Scientist: The target is a tRNA-uridine aminocarboxypropyltransferase from the Alteromonas/Salinimonas group, possibly just one domain of it. Its sequence is: MRVYCKTCGYPQTTCLCAHIDSREAPASVLILQHHREVGHAKNTARLITLGLSNATVAAGKTREDFSHVESKVDVQSSALIYPGEKSQPIESAAFTSNVPKTLVFIDGSWRQAFALYSQLPWLSALPQWCFNHAPDSNYTIRHTSQPKSLSTLEAVAYSLKTGYGFDSDPLLALQTAMQNSWQGPAHHRR

The starting design is a 64-residue minibinder: GFSEESMELFLELLEMSDDELEEAVSNLSEEEKRINREILEEKMEEQGAEVSEDAIFFYRLLSQ

Here is the predicted structure of the unmutated complex.
């Protein structure tokens, strides 16, 4: 049985506390976590809450599970980061000229994220933003040039940097530290 | 376009693990597979996403 650090929640042998540089983000960050993602060791939602003092995670399956955060999300000052037909590129002047006070992200695979989006009709009422959003042809070009989808942490980091000019390097460094602890030195292969 | 019953099944399939999904899809009729594949295609196009390996996995199962 592994012993876990009480502060960061990772195994004591791979404790991440030395890598945490907690900052207040320029917008509140709300992570809606699909219930099947809860407790996965490689999930980045915990890292986000360790790196950002104003980030929260709510996990669930049904609308009732999220009722406590639904009441906190104001349509006039909140936005959803979610790729879709309604989404505008976060890189556009439309975003930066009137930045939201709260950013909402969905944590899960494509199926899980779509299922949550479908279960939470109040998400479709929010202004929606994506990364480099464009007509379908631009999306195809980016796909061929990218090896992997962004993690939830990377999506948060990019949104805060691009939309608000926030220094998200400490958050990304925390993810790198966590990934390095998973891979381990070569002499620890087992 | 799609019936309430068809959308309810689609959303139920979305909630499954990969192993559960493989088993559930293997028990669908050819008509059910076709309907769910059509829903998936529409939703992927609507999102402008091409997209994730997760969506491609699901699409492949529905196409067998």
């Amino acid at each position: 049985m592994r012993v876990y650090c009480k502060t960061c929640g990772y195994p004591q042998t791979t404790c991440l506390c030395a890598h945490i540089d907690s900052r207040e983000a320029p917008a509140s960050v709300l992570i809606l976590q699909h219930h099947r993602e809860v407790g996965h060791a490689k999930n980045t939602a915990r890292l986000i809450t360790l790196g950002l003092s104003n980030a929260t995670v709510a996990a669930g399956k049904t609308r009732e599970d999220f009722s406590h955060v639904e009441s906190k999300v104001d349509v006039q000052s909140s936005a959803l980061i979610y790729p879709g037909e309604k989404s505008q590129p976060i890189e556009s002047a439309a975003f930066t000229s009137n930045v939201p006070k709260t950013l909402v992200f969905i944590d899960g695979s494509w199926r899980q994220a779509f299922a949550l989006y479908s279960q939470l009709p109040w998400l479709s009422a929010l202004p929606q933003w994506c990364f480099n959003h464009a007509p379908d042809s631009n999306y195809t070009i980016r796909h061929t040039s990218q090896p992997k989808s962004l993690s939830t942490l990377e999506a948060v980091a990019y949104s805060l940097k691009t939309g608000y000019g926030f220094d998200s390097d400490p958050l990304l460094a925390l993810q790198t530290a966590m990934q390095n602890s998973w891979q381990g030195p070569a002499h620890h292969r087992r | 376009g799609f019936s309430e019953e068809s959308m309810e099944l689609f959303l139920e399939l979305l909630e499954m693990s990969d192993d559960e999904l493989e088993e559930a899809v293997s028990n669908l009729s050819e008509e059910e597979k076709r309907i769910n594949r059509e829903i998936l295609e529409e939703k992927m196009e609507e999102q402008g996403a091409e997209v994730s390996e997760d969506a491609i996995f699901f699409y492949r199962l529905l196409s067998q």

Where does it sit?

Colleague: Against the target's helical residues Arg36, Trp110, Arg111, Phe114, Ala115 and Ser118, with His34 on a strand and Lys61, Tyr82 through Glu85, and Ser109 in loops. All structures and outcomes here are computed, not measured.

Scientist: The first trial changes the binder's leucine 40 to glutamate and alanine 55 to serine. Both pack on target Trp110, from helices 3 and 4. Is the variant a weaker or stronger partner?

Colleague: Much weaker, the prediction says, with no reliable pose. Polar groups probably suit the tryptophan ring poorly, though the mutations' effects can't be separated. The starting design remains our reference, the best so far.

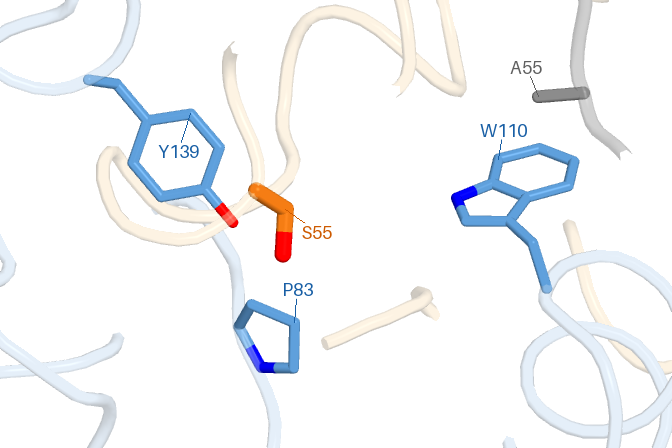
Alanine 55 to serine, overlaid on the earlier pose near target Pro83, Trp110 and Tyr139, with the old side chain gray, the new orange and target residues blue. These views use one predicted model apiece and draw its polar contacts as dashes; the text follows the consensus of the predictions, so the two can differ.

Scientist: Loop residue Ala49 has no steady target contact. True or false: alanine 49 to aspartate boosts affinity.

Colleague: False; predicted affinity falls, and the binder's placement becomes uncertain. No lost side-chain contact explains it.

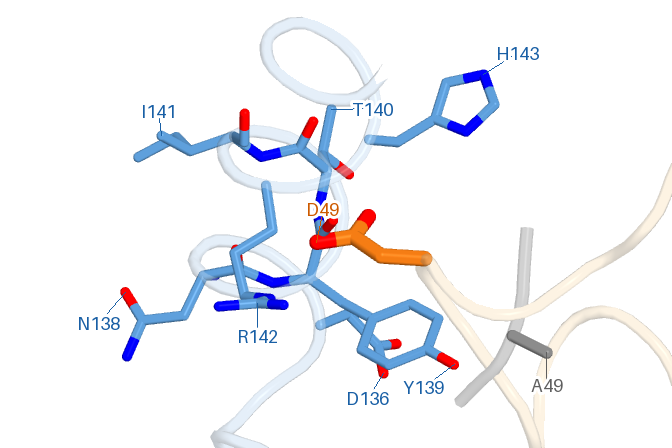
Alanine 49 to aspartate, overlaid on the earlier pose near target Asp136 and Asn138 through His143.

Scientist: In helix 1, Glu15 hydrogen-bonds to target His34 and His35, bonds to Arg36 through backbone, and packs on Lys61. How does binding shift with glutamate 15 to aspartate?

Colleague: Upward in the model, making this the reference. Asp15 gives up His35 but keeps the other hydrogen bonds and forms a salt bridge with Lys61. The shorter side chain may position its charge better.

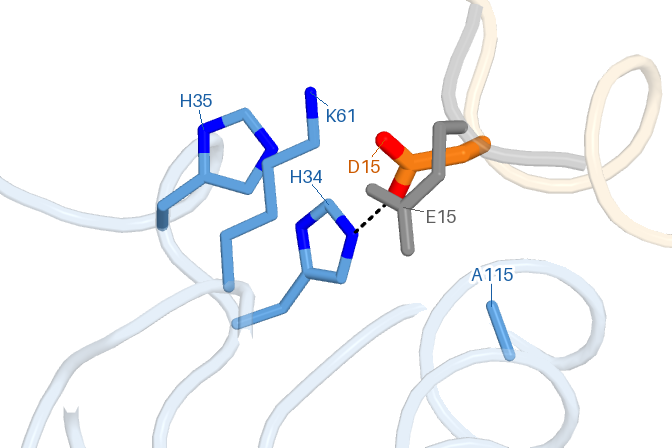
Glutamate 15 to aspartate, with target His34, His35, Lys61 and Ala115.

Scientist: In the loop before helix 4, Val51 makes no steady contact, and Ser52 grazes target Trp110 and Ser149. Does valine 51 to glycine with serine 52 to valine gain affinity?

Colleague: Yes, predicted affinity improves, and both carry forward. Gly51 makes no steady contact either, but Val52 and the binder's Ala49 now pack on Trp110. Greater loop flexibility, the more hydrophobic side chain, or both could be responsible.

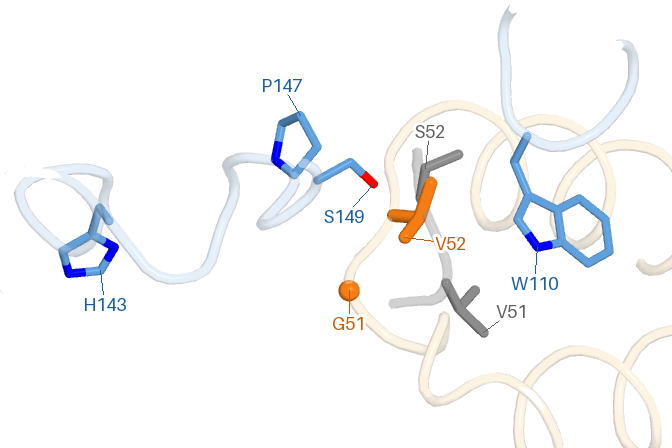
Valine 51 to glycine and serine 52 to valine, with target Trp110, His143, Pro147 and Ser149.

Scientist: Leu14 in helix 1 packs on target Arg111, Phe114 and Ala115, while loop residue Ser17 brushes Arg36 and Arg111. Which way does affinity move with leucine 14 to alanine plus serine 17 to glutamine?

Colleague: Downward, as computed. Gln17 packs on Arg36, but Ala14 only skims the target's Arg111 and Gln112. Lost hydrophobic packing is a plausible cause, though neither mutation is isolated.

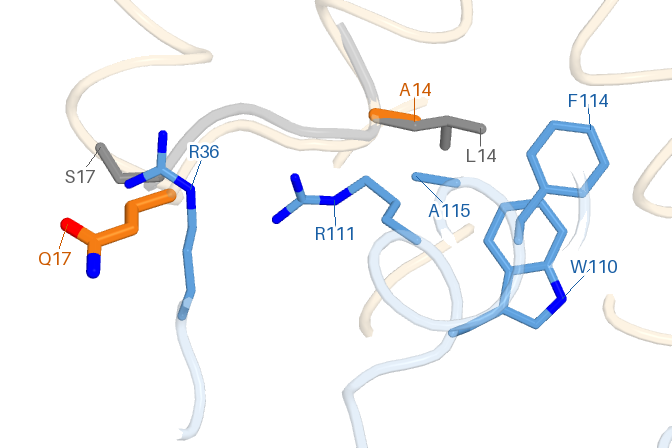
Leucine 14 to alanine and serine 17 to glutamine, with target Arg36, Trp110, Arg111, Phe114 and Ala115.

Scientist: Gln47 in helix 3 hydrogen-bonds to target Tyr82 and Trp110, packing on both and on Pro83. Is glutamine 47 to valine weaker or stronger?

Colleague: Far weaker, by prediction. Valine packs on the target's Tyr82, Gly84 and Trp110, but its side chain cannot hydrogen-bond. Packing alone seems insufficient here.

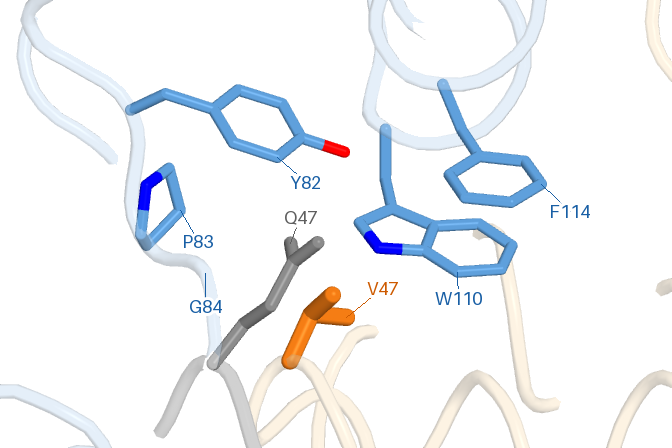
Glutamine 47 to valine, with target Tyr82, Pro83, Gly84, Trp110 and Phe114.

Scientist: Asp54 in helix 4 hydrogen-bonds to target Ser109 and the backbone of Trp110 and Arg111, and forms a salt bridge with Arg111. True or false: aspartate 54 to isoleucine raises affinity.

Colleague: False; modelled affinity drops sharply. The pose shifts, with Ile54 packing on target Arg111 and Phe114, and the binder's Leu14 and Leu21 leaving Arg111. The carboxylate probably anchors the binder through polar bonds that a hydrocarbon cannot make.

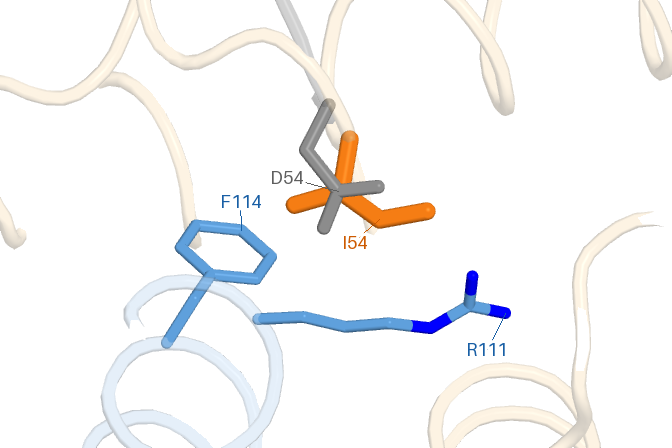
Aspartate 54 to isoleucine, with the old binder overlaid on the new pose beside target Arg111 and Phe114.

Scientist: Loop residue Met16 makes a backbone hydrogen bond to target Arg111. Does binding shift with methionine 16 to isoleucine?

Colleague: It shifts downward in the prediction. That bond survives, but the binder's Glu20 loses its salt bridge to target Arg36. Branching near the backbone might disturb the loop, though the contacts don't settle it.

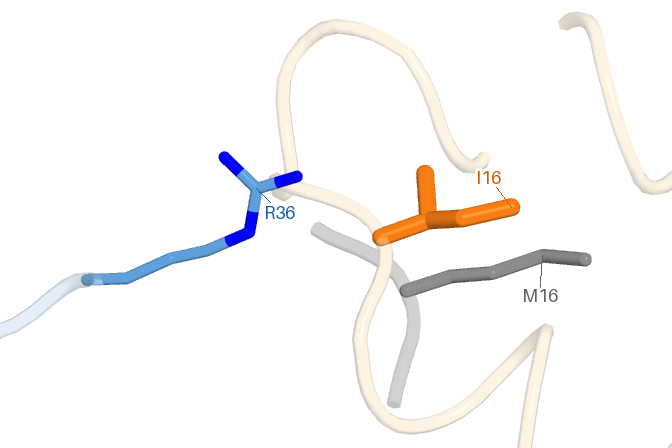
Methionine 16 to isoleucine, with target Arg36.

Scientist: The reference has that Glu20 bridge, from helix 2, and Asp54's polar network. Is glutamate 20 to tyrosine with aspartate 54 to serine a gain?

Colleague: No, predicted affinity is greatly reduced. Tyr20 finds no steady partner, and Ser54 has only a backbone hydrogen bond to target Arg111. Removing both acids likely leaves the target's arginines poorly matched, but their shares are unknown.

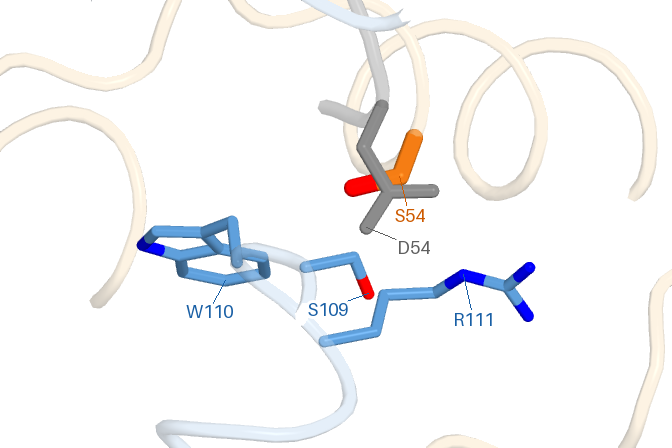
Aspartate 54 to serine, with target Ser109, Trp110 and Arg111.

Scientist: Leu11 in helix 1 packs on target Ser118. Where does leucine 11 to alanine take affinity?

Colleague: Down, according to the model. Ala11 has no lasting contact, presumably because a methyl group is too short to reach.

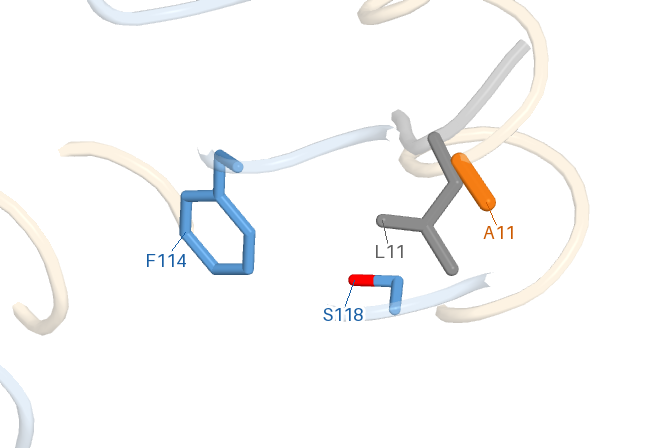
Leucine 11 to alanine, with target Phe114 and Ser118.

Scientist: Leu21 in helix 2 packs on target Arg111, and Glu46 in helix 3 lies near the target's like-charged Glu85. Does leucine 21 to tryptophan with glutamate 46 to tyrosine make a weaker or stronger partner?

Colleague: A much weaker one is predicted, without a dependable pose. Either large ring might crowd the interface, outweighing any relief of charge repulsion.

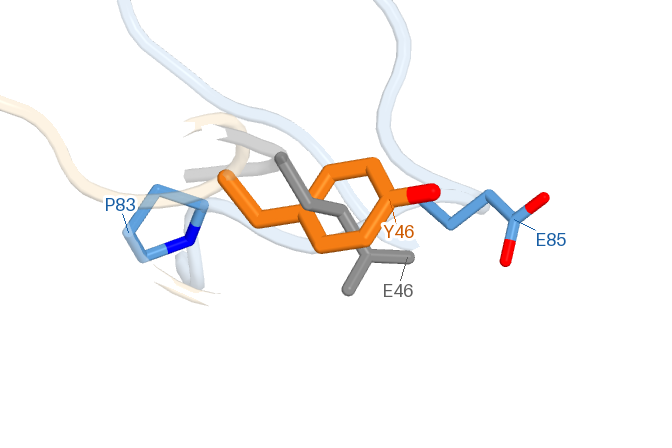
Glutamate 46 to tyrosine, overlaid on the earlier pose near target Pro83 and Glu85.

Scientist: Val52 packs on target Trp110. True or false: valine 52 to phenylalanine boosts affinity.

Colleague: False; computed affinity stays about level, so valine stays. Phe52 also packs on Trp110, and its extra bulk apparently adds little.

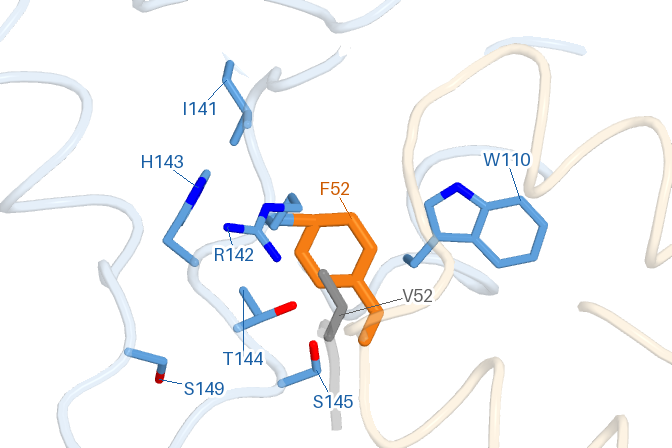
Valine 52 to phenylalanine, with target Trp110, Ile141 through Ser145, and Ser149.

Scientist: Ser17 lightly touches target Arg36 and Arg111, and Phe58 in helix 4 packs on Arg111. How does binding respond to serine 17 to glutamine plus phenylalanine 58 to glutamate?

Colleague: Predicted binding falls steeply, and no trustworthy pose emerges. An acid may not replace a ring lying against arginine. However, Gln17 appears in both this setback and the earlier one, so it could contribute.

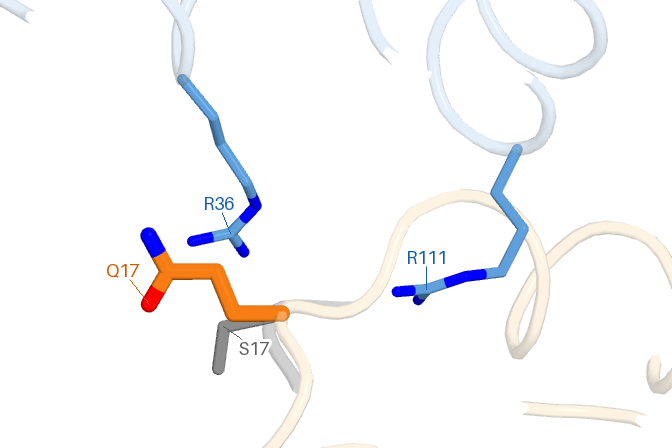
Serine 17 to glutamine, overlaid on the earlier pose near target Arg36 and Arg111.

Scientist: Leu14 rests on target Arg111, Phe114 and Ala115. Is leucine 14 to isoleucine a gain-of-affinity mutation?

Colleague: Yes, predicted affinity improves greatly, and this becomes the reference. Ile14 keeps those contacts and also reaches target Trp110, suggesting that its branching fits the surface better. The binder's Asp15 switches its salt bridge from target Lys61 to Arg36, Glu20 loses its own, and Met16 gains a backbone bond to Arg36.

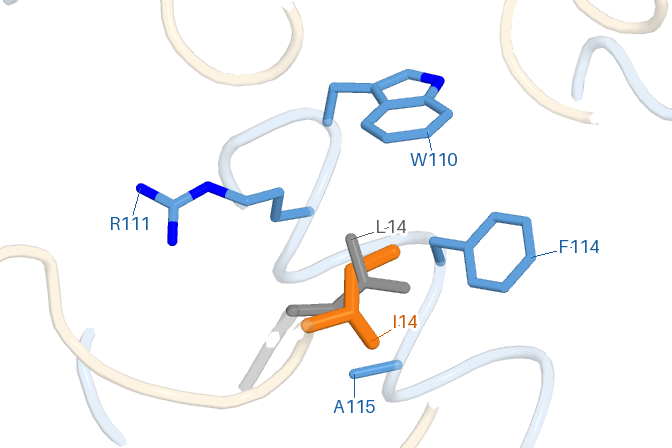
Leucine 14 to isoleucine, with target Trp110, Arg111, Phe114 and Ala115.

Scientist: Asp54 still bonds to target Ser109, Trp110 and Arg111. Which direction does affinity move with aspartate 54 to tyrosine?

Colleague: Far downward in the model. Tyr54 packs on target Arg111 and Phe114 in a shifted pose, and the binder's Phe10 and Leu11 lose Phe114. As with isoleucine, packing seems no substitute for a compact, charged hydrogen-bond acceptor.

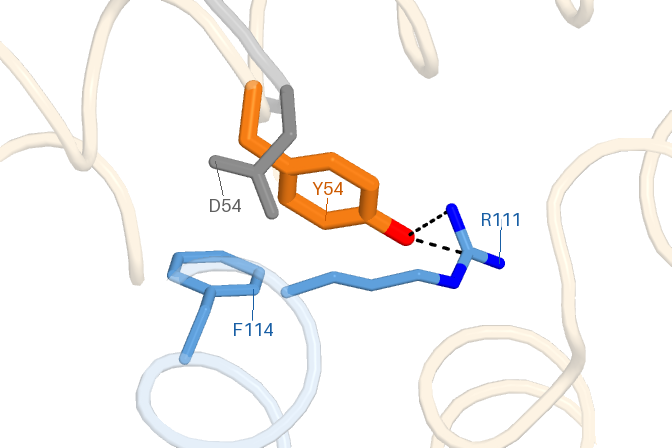
Aspartate 54 to tyrosine, with the old binder overlaid on the new pose beside target Arg111 and Phe114.

Scientist: Val52 still lies against target Trp110. Is valine 52 to lysine weaker or stronger?

Colleague: Apparently neither, in the prediction, so the reference stands. Lys52 packs on Trp110 and hydrogen-bonds to target Ser149, while the binder's Asp15 loses its Arg36 salt bridge. Quite different side chains seem able to supply the packing here.

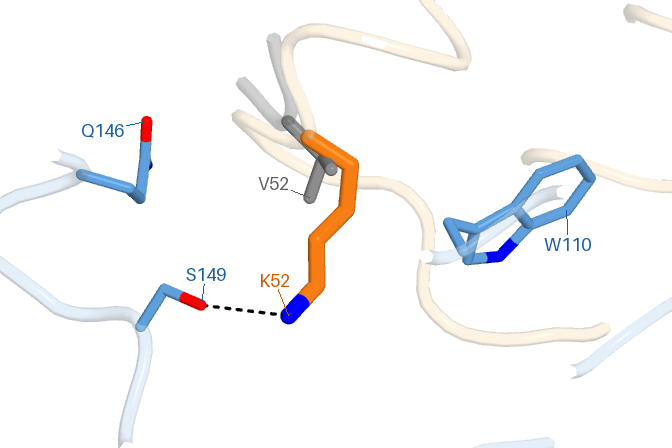
Valine 52 to lysine, with target Trp110, Gln146 and Ser149.

Scientist: Which design comes out best overall?

Colleague: The one combining leucine 14 to isoleucine, glutamate 15 to aspartate, valine 51 to glycine and serine 52 to valine. It is predicted to bind far better than the start, with a confidently modelled interface: GFSEESMELFLELIDMSDDELEEAVSNLSEEEKRINREILEEKMEEQGAEGVEDAIFFYRLLSQ

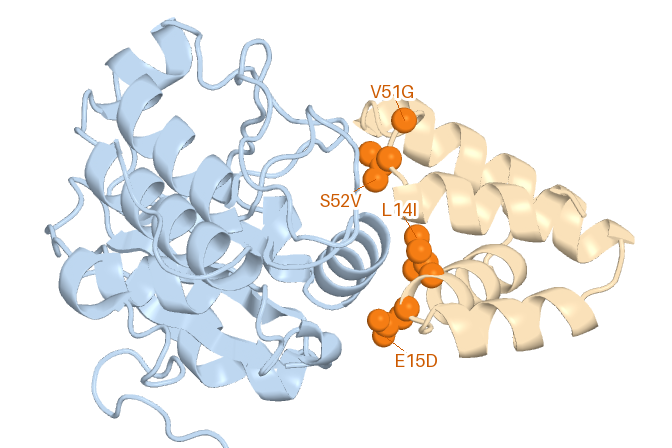
The final complex, with the target pale blue, the binder pale orange and side chains that differ from the start as orange spheres.

Scientist: So what does this target want from a binder?

Colleague: The predictions favor nonpolar packing around the target's Trp110, Arg111 and Phe114, with isoleucine at binder position 14 and leucine at 11. They also favor well-placed polar groups: Asp54 against target Ser109 through Arg111, Gln47 bonding to Tyr82 and Trp110, and Asp15 beside His34 and Arg36. Binder position 52 accepts valine, phenylalanine or lysine, alongside Gly51.

They disfavor replacing the binder's Asp54 or Gln47 with side chains that only pack, shortening Leu11, and introducing Asp49 or Ile16. Keeping its Leu21, Leu40, Ala55 and Phe58 also looks prudent, though that evidence comes only from paired mutations.